Antibody Fv mutations against a putative ATPase from the spotted fever group

Target, the putative ATPase (possibly a single domain): MVIFGLYYLRDKQKREVDLVITKDNQPWILVEAKVSDSTVSSSLKYFHELLKPEFSFQVIQNKQAISGSCFDKPGLWIVPAITFLSQLV

Starting Fv, numbered sequentially along each chain: VH: EVQLVESGGGLVQPGGSLRLSCAASGFNVRAYSIHWVRQAPGKGLEWVASILDLFDNTYYADSVKGRFTISADTSKNTAYLQMNSLRAEDTAVYYCARAADVFSPAGKLGFGYWGQGTLVTVSS VL: DIQMTQSPSSLSASVGDRVTITCRASQSIGDNLAWYQQKPGKAPKLLIYSASILQSGVPSRFSGSRSGTDFTLTISSLQPEDFATYYCQQSDESRNTHTFGQGTKVEIK

Backbone model:
Amino acid sequence: MVIFGLYYLRDKQKREVDLVITKDNQPWILVEAKVSDSTVSSSLKYFHELLKPEFSFQVIQNKQAISGSCFDKPGLWIVPAITFLSQLV
Amino acid sequence: EVQLVESGGGLVQPGGSLRLSCAASGFNVRAYSIHWVRQAPGKGLEWVASILDLFDNTYYADSVKGRFTISADTSKNTAYLQMNSLRAEDTAVYYCARAADVFSPAGKLGFGYWGQGTLVTVSS
Amino acid sequence: DIQMTQSPSSLSASVGDRVTITCRASQSIGDNLAWYQQKPGKAPKLLIYSASILQSGVPSRFSGSRSGTDFTLTISSLQPEDFATYYCQQSDESRNTHTFGQGTKVEIK
């Protein structure tokens, strides 16, 4: 049985990530959302290196949809919100 | 390949001080709770102290409160146990251990990874 | 505080035997109990967490159960590598403290 958890993450230095998804109690996916700035937030970079999840997504609301899977390759990616949300099951 | 390596054990006189190190690899020391557990020669296991550095959580057994301090240095990916005012009953092998699960101050899913231990002998 | 009473202190058994070790909590701890195996000169190894959940890589002959405040570790068919000392551990989630049982030494008969 696979166990999933869902967290909002904010440390004592007030770095935050909107969503951390755990799989079997280990960090699996990080998500940070922005409206239009297409750069990776410094907090997301920090937690990506700290937690070493399979995926980290900088999700951008005002970014044009792309073809292809967000989940093809592990890493830290900048993705359009419409593309990312359409691939969630 | 999570690994924990203790160091800093040795012989010390009663009332003395010693600092133990727990060098971590395969994970970041800030994200998982680190626990010190000791075992006196021929005896059972005794929990000593815990830290979850990301949230500044520290916890101590009553037997060591006020004498021992647990800390972490993220730049070295290492946790420490500063032991002051040492007594003969502190003589033990000291293990560091990591919680099995992330973000768990108590390590409620058990201590999934352990170091090899370092011997502390407090003797006049 | 919560006390853990582990029994027996030692037992002798043969390869193939069913072995049962018990820990009793002085008050309710829910499922906040883990079991460890320790061989001489080695660090403990986590076997069971949350009273009954087998840690990854641990053989299926190990199982854990709870009835109220009584917790049981069972080895269904003892193997040569299972001769060791076993400890239960409770975790107090409200105080973030821990207590180990005194241990049970399993020896070859």

All structures came from modelling, and their effects on binding were predicted, not measured.

Step 1. Heavy-chain Y32F with D101L was predicted to be unfavorable for binding. In the starting design, Y32 in CDR-H1 hydrogen-bonded to target Q26, and D101 in CDR-H3 lay against target N25. Phenylalanine lacks the tyrosine hydroxyl, and leucine offers no polar group to an asparagine. Either change may have mattered, but the variant could not be placed reliably on the target. The starting design remained the current lead.

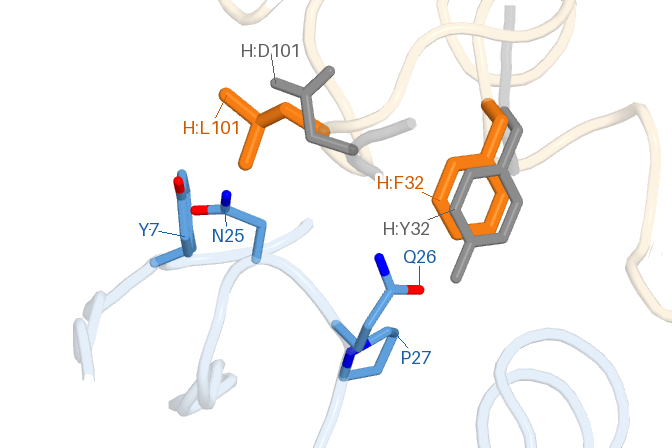
Heavy-chain Y32F and D101L near target N25 and Q26, with old side chains in gray, new ones in orange and target residues in blue. Throughout, dashed lines are the polar contacts of just the one model drawn; the discussion ignores those that don't recur across predictions.

Step 2. Introducing heavy-chain L54T and F103P gave a large decline in predicted binding. L54 in CDR-H2 had packed against target D11 and F47, while F103 in CDR-H3 covered a hydrophobic patch of target Y7, L9, V20 and L51. Both replacements offer less nonpolar surface, and proline also constrains the backbone. These are plausible causes, although no dependable pose emerged to distinguish them.

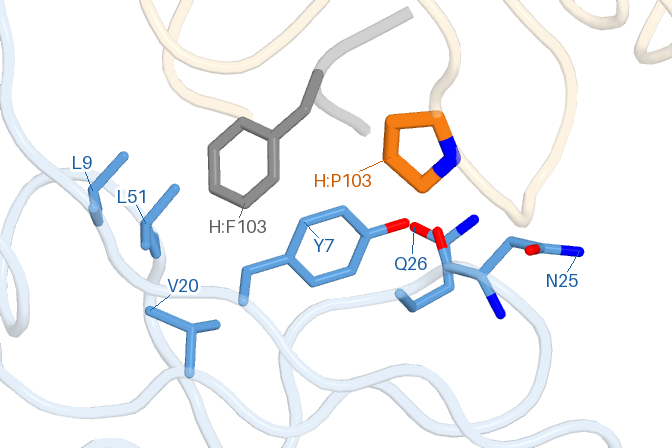
Heavy-chain F103P, laid onto the earlier pose, with target Y7, L9, V20 and L51.

Step 3. With heavy-chain L109S and light-chain N96G introduced, predicted affinity held about steady. L109 in CDR-H3 had rested on target N25, which the shorter serine only grazed. Position 96 in CDR-L3 made no persistent target contact as either residue. The leucine contact therefore seemed to contribute little in this design. Neither mutation was kept.

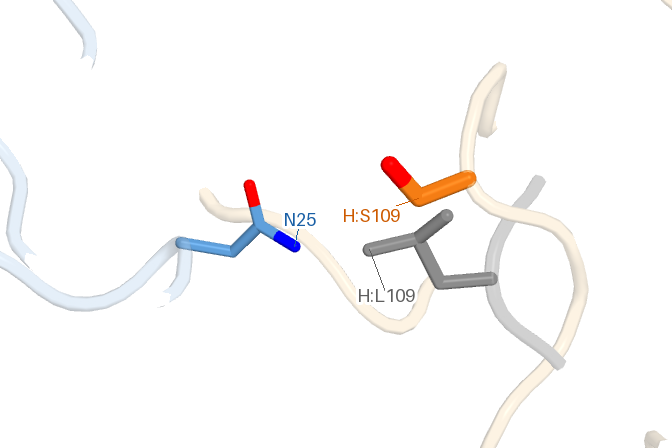
Heavy-chain L109S beside target N25.

Step 4. Heavy-chain L54F with D101N had an unfavorable predicted effect. The first mutation put a bulkier, rigid ring where leucine had met target D11 and F47. The second removed a negative charge beside target N25 with little change in shape. The modelled pose was uncertain, so crowding at position 54 was only a possible explanation. The current lead was unchanged.

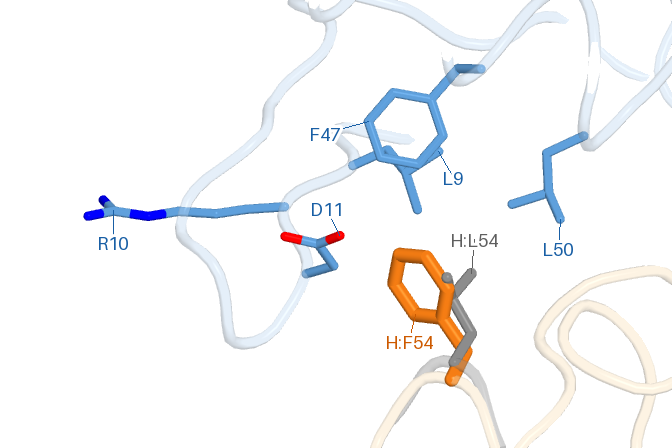
Heavy-chain L54F near target L9, D11 and F47.

Step 5. Introducing heavy-chain R30Y and D101S gave a large improvement in predicted binding. R30 in CDR-H1 had formed a salt bridge with target D11, hydrogen-bonded to Q13 and Y46 and packed against L50, but its positive charge sat close to target R15. The neutral tyrosine hydrogen-bonded to both D11 and R15 and packed against D11, K12, Y46 and L50. A hydroxyl that can both donate and accept hydrogen bonds probably suited this mixed-charge site better.

S101 kept the contact with target N25, and heavy-chain D53 in CDR-H2 gained a salt bridge and a backbone hydrogen bond with target K12. The step did not separate the two mutations' contributions, and both were carried into the new lead.

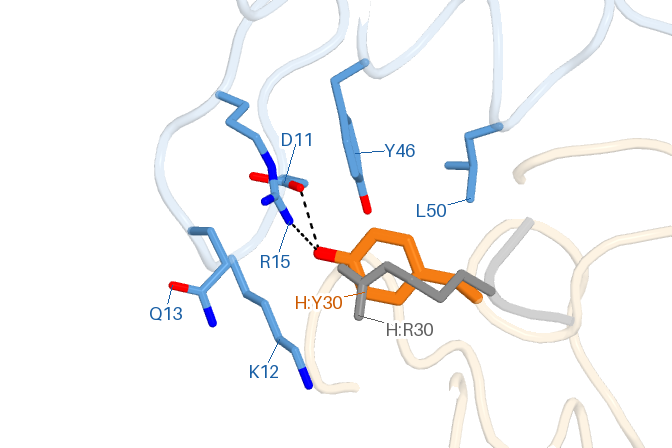
Heavy-chain R30Y among target D11, K12, R15, Y46 and L50.

Step 6. With heavy-chain A100N and V102N introduced in CDR-H3, predicted affinity rose. A100 had made a backbone hydrogen bond to target Q26, whereas N100 had no lasting target contact. V102 had shared a backbone hydrogen bond with target N25 and packed against P27. N102 kept the P27 contact, reached L51 and hydrogen-bonded to its backbone, a plausible use of a short amide beside a target helix.

Elsewhere, heavy-chain A31 gained packing with target L50, S101 with Q26 and F103 with T22. The hydrogen bonds from heavy-chain Y32 to target Q26 and from D53 to K12 disappeared, as did packing of L54 against L9. The gain thus belonged to the pair and its rearranged contacts, and this variant became the current lead.

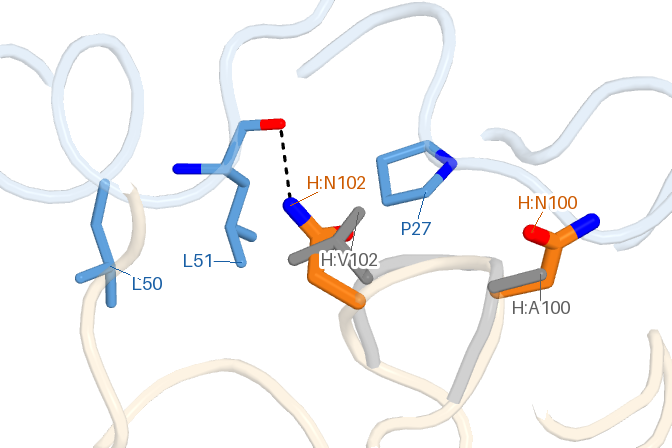
Heavy-chain V102N and A100N with target P27, L50 and L51, the old binder laid onto the new pose.

Step 7. Heavy-chain F55N with K108M was predicted to be strongly unfavorable. F55 in CDR-H2 had lain along target strand residues L9, R10 and D11, but the smaller, polar asparagine only brushed R10 and K12. In CDR-H3, methionine did not maintain the contact of K108 with target N25. Lost packing in both loops probably explained the decline, and the pair was discarded.

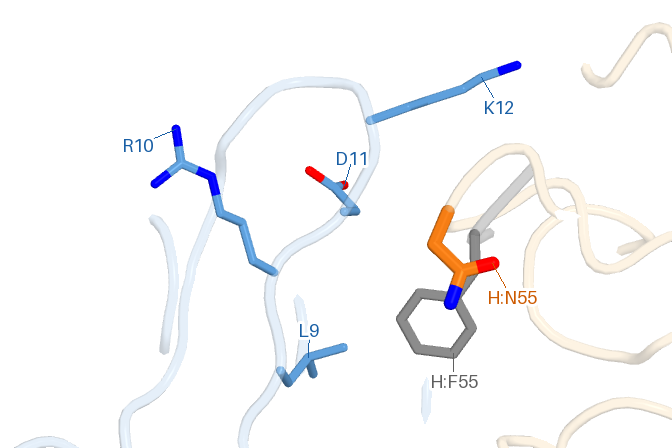
Heavy-chain F55N beside target L9, R10, D11 and K12.

Step 8. Introducing heavy-chain Y30F and N102S caused a steep drop in predicted binding. Phenylalanine kept the ring at position 30 but lacked the hydroxyl suited to bonding with target D11 and R15. Serine may have been too short to replace N102 against target P27 and L51. Without a trustworthy pose, both explanations rested on the current lead's contacts alone.

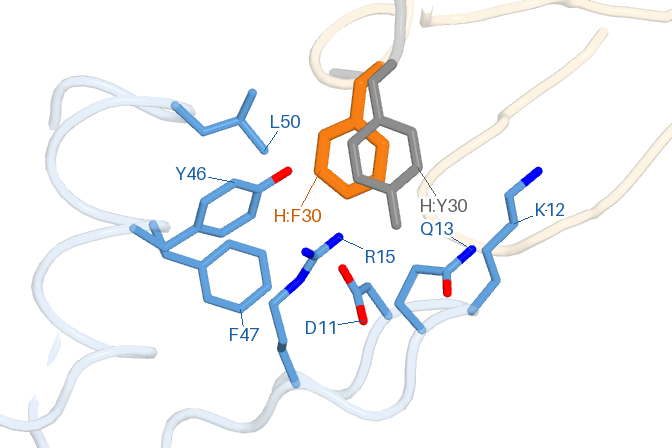
Heavy-chain Y30F, laid onto the earlier pose, near target D11, K12, R15 and L50.

Step 9. With heavy-chain L54P and N102Q introduced, predicted affinity fell sharply. L54 had packed against target D11 and shared a backbone hydrogen bond with K12, which proline could disturb through its fixed geometry and missing amide hydrogen. Glutamine kept the amide of N102 but extended it by one carbon, perhaps mismatching the target L51 backbone. The model did not settle on a reliable arrangement.

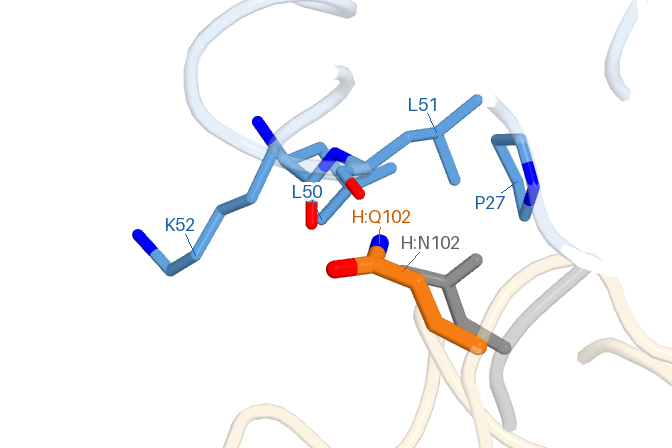
Heavy-chain N102Q, laid onto the earlier pose, near target P27 and L51.

Step 10. Heavy-chain D53E with D56F, both in CDR-H2, had a strongly unfavorable predicted effect. E53 retained the salt bridge to target K12 and added packing, while F56 lay against K12 as aspartate had. Heavy-chain Y30 gained contact with target Y46 and F103 with L9, and S101 lost Q26. These contacts did not explain so large a decline, though removing a negative charge near the lysine may have contributed.

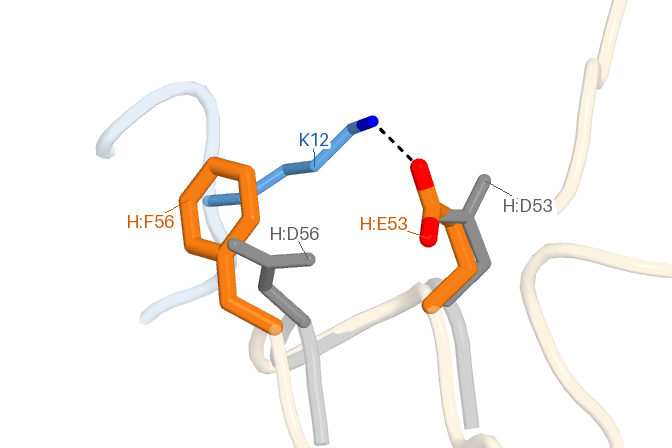
Heavy-chain D53E and D56F around target K12.

Step 11. Introducing heavy-chain Y30W and K108N led to much weaker predicted binding. Tryptophan is larger than tyrosine and lacks the hydroxyl that could serve both target D11 and R15. Asparagine shortened and neutralized the side chain that had reached target N25. The variant's placement was too uncertain to show which change mattered.

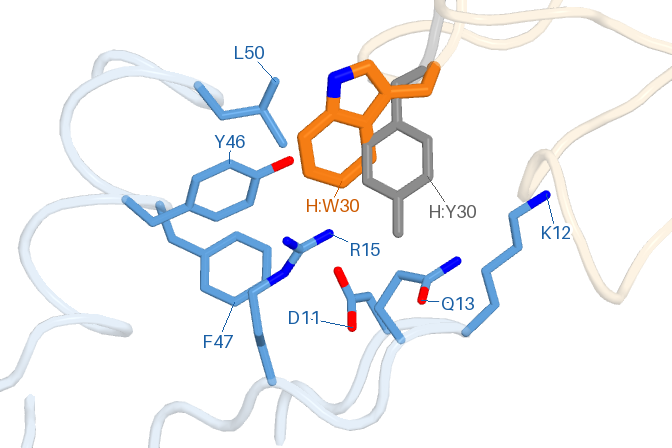
Heavy-chain Y30W, laid onto the earlier pose, near target D11, R15, Y46 and L50.

Step 12. With heavy-chain S101D and N102I introduced, predicted affinity fell. The restored aspartate did not hold the contact serine had made with target Q26. I102 packed against target Y7 and P27 but lost L51, and its side chain could not form a hydrogen bond. Heavy-chain L54 and F103 gained target L9, while Y30 lost K12, A31 lost L50 and F103 lost T22. The new nonpolar contacts apparently did not compensate, and the current lead stood.

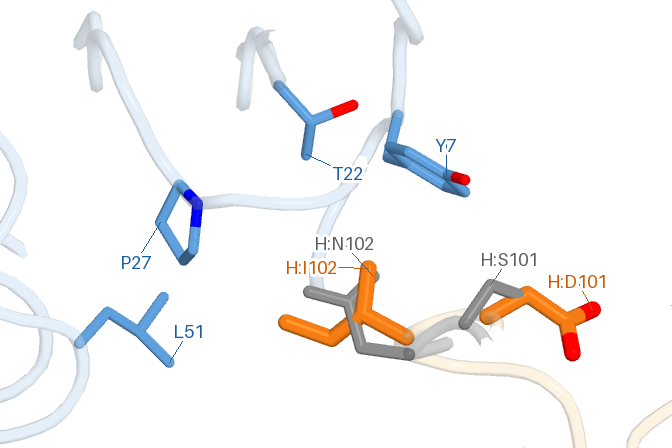
Heavy-chain N102I and S101D with target Y7, T22, P27 and L51, the old binder laid onto the new pose.

Step 13. Heavy-chain Y30R with N102I was predicted to be highly unfavorable. Arginine recovered its original contacts, including the salt bridge to target D11, but again brought positive charge close to R15. I102 packed against target T22 and P27, without the bond to L51.

The pose shifted, and heavy-chain D53 and L54 lost their salt bridge and backbone bond to target K12. Several starting contacts returned: heavy-chain Y32 with target Q26, L54 with F47, and S101 with N25 in place of Q26. The decline exceeded that of step 12, which also contained N102I, supporting tyrosine over arginine at position 30, although position 101 differed too.

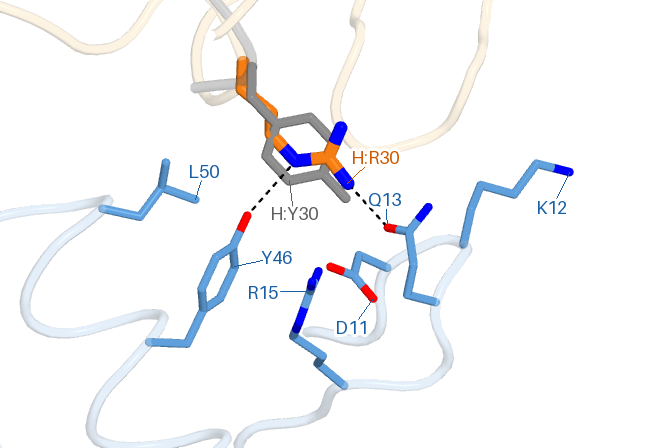
Heavy-chain Y30R among target D11, Q13, R15 and Y46.

Step 14. Introducing heavy-chain D53E and K108Q produced a decline in predicted binding. E53 again packed against target K12 and kept the salt bridge, and heavy-chain D56 formed an additional one to the same lysine. Q108 failed to keep the contact with target N25. That loss, or a poorer fit of the longer glutamate, may have outweighed the added charge pairing.

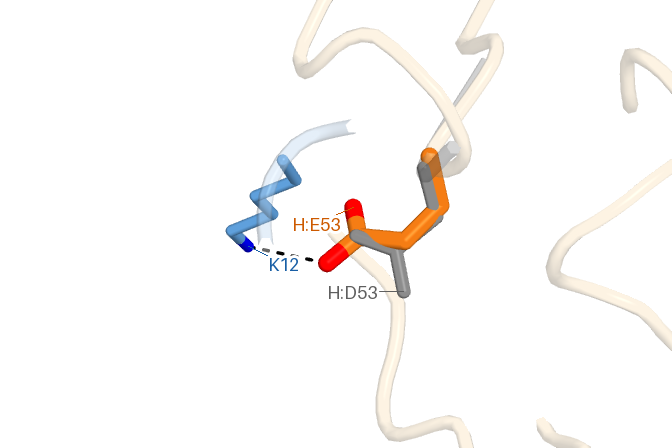
Heavy-chain D53E beside target K12.

Step 15. With heavy-chain A31L and F55V introduced, predicted affinity dropped steeply. A31 in CDR-H1 already touched target L50, so leucine may have crowded that helix. Valine kept position 55 hydrophobic but offered far less surface to target L9, R10 and D11. No reliable pose was available to check either inference.

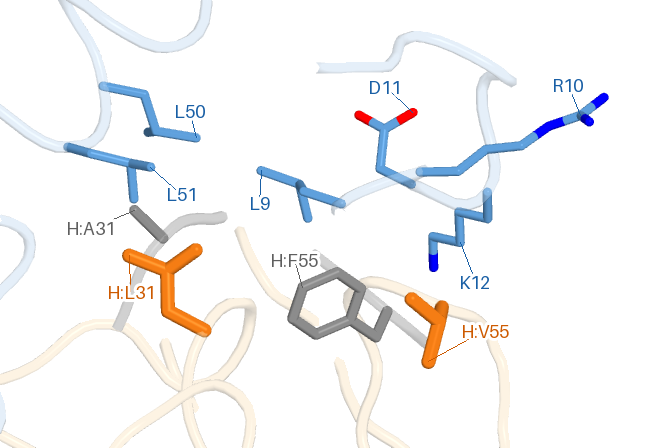
Heavy-chain F55V and A31L near target L9, R10, D11 and L50.

Step 16. Heavy-chain Y30G with L54Y had a strongly unfavorable predicted effect. Glycine removed the whole side chain that had engaged target D11, K12, R15 and L50. Tyrosine added bulk where L54 had fitted against target D11 and K12. The complex could not be modelled with confidence, leaving the two effects unresolved.

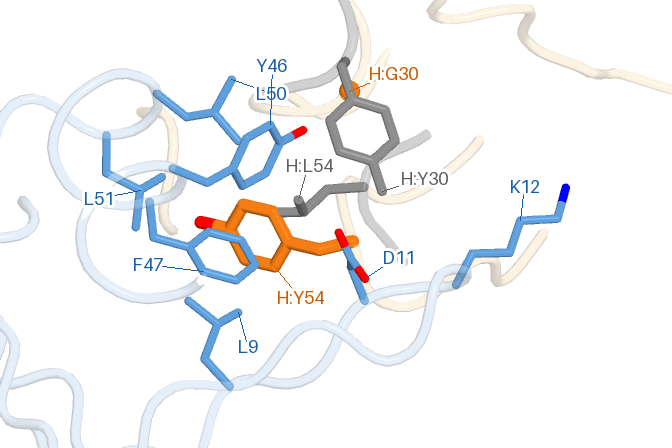
Heavy-chain L54Y and Y30G near target D11, K12, F47 and L50.

The best design overall came from step 6 and carried heavy-chain R30Y, A100N, D101S and V102N. Its interface was confidently modelled, and its predicted binding was far better than that of the starting Fv.

Final Fv: VH: EVQLVESGGGLVQPGGSLRLSCAASGFNVYAYSIHWVRQAPGKGLEWVASILDLFDNTYYADSVKGRFTISADTSKNTAYLQMNSLRAEDTAVYYCARANSNFSPAGKLGFGYWGQGTLVTVSS VL: DIQMTQSPSSLSASVGDRVTITCRASQSIGDNLAWYQQKPGKAPKLLIYSASILQSGVPSRFSGSRSGTDFTLTISSLQPEDFATYYCQQSDESRNTHTFGQGTKVEIK

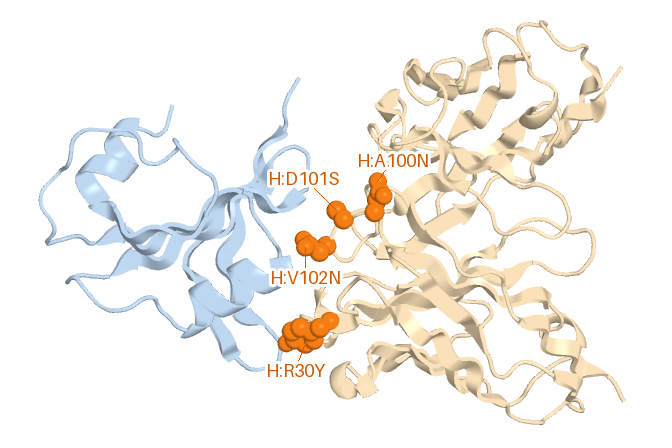
The final complex, with the target in pale blue, the binder in pale orange and side chains that differ from the start as orange spheres.

The predictions favored an interface carried by the heavy-chain loops, with the caveat that every mutation was tested in a pair. At heavy-chain position 30 they favored tyrosine, which could pack against target L50 and hydrogen-bond to both D11 and R15, beside a small A31. In CDR-H2 they favored aspartates at 53 and 56 around target K12, leucine at 54, and phenylalanine at 55 along the L9 to D11 strand. In CDR-H3 they favored a small, neutral S101 at target Q26, the short N102 amide at the L51 backbone, aromatic F103 on the patch around Y7, V20 and L51, and K108 at N25.

The modelled results argued against positive charge near target R15, proline at heavy-chain 54 or 103, aromatic bulk at 54, smaller side chains at 55 and nonpolar replacement of N102. Even the conservative Y30F, D53E and N102Q appeared only in variants predicted to bind less well, suggesting that this target rewards precise side-chain length and placement of polar groups.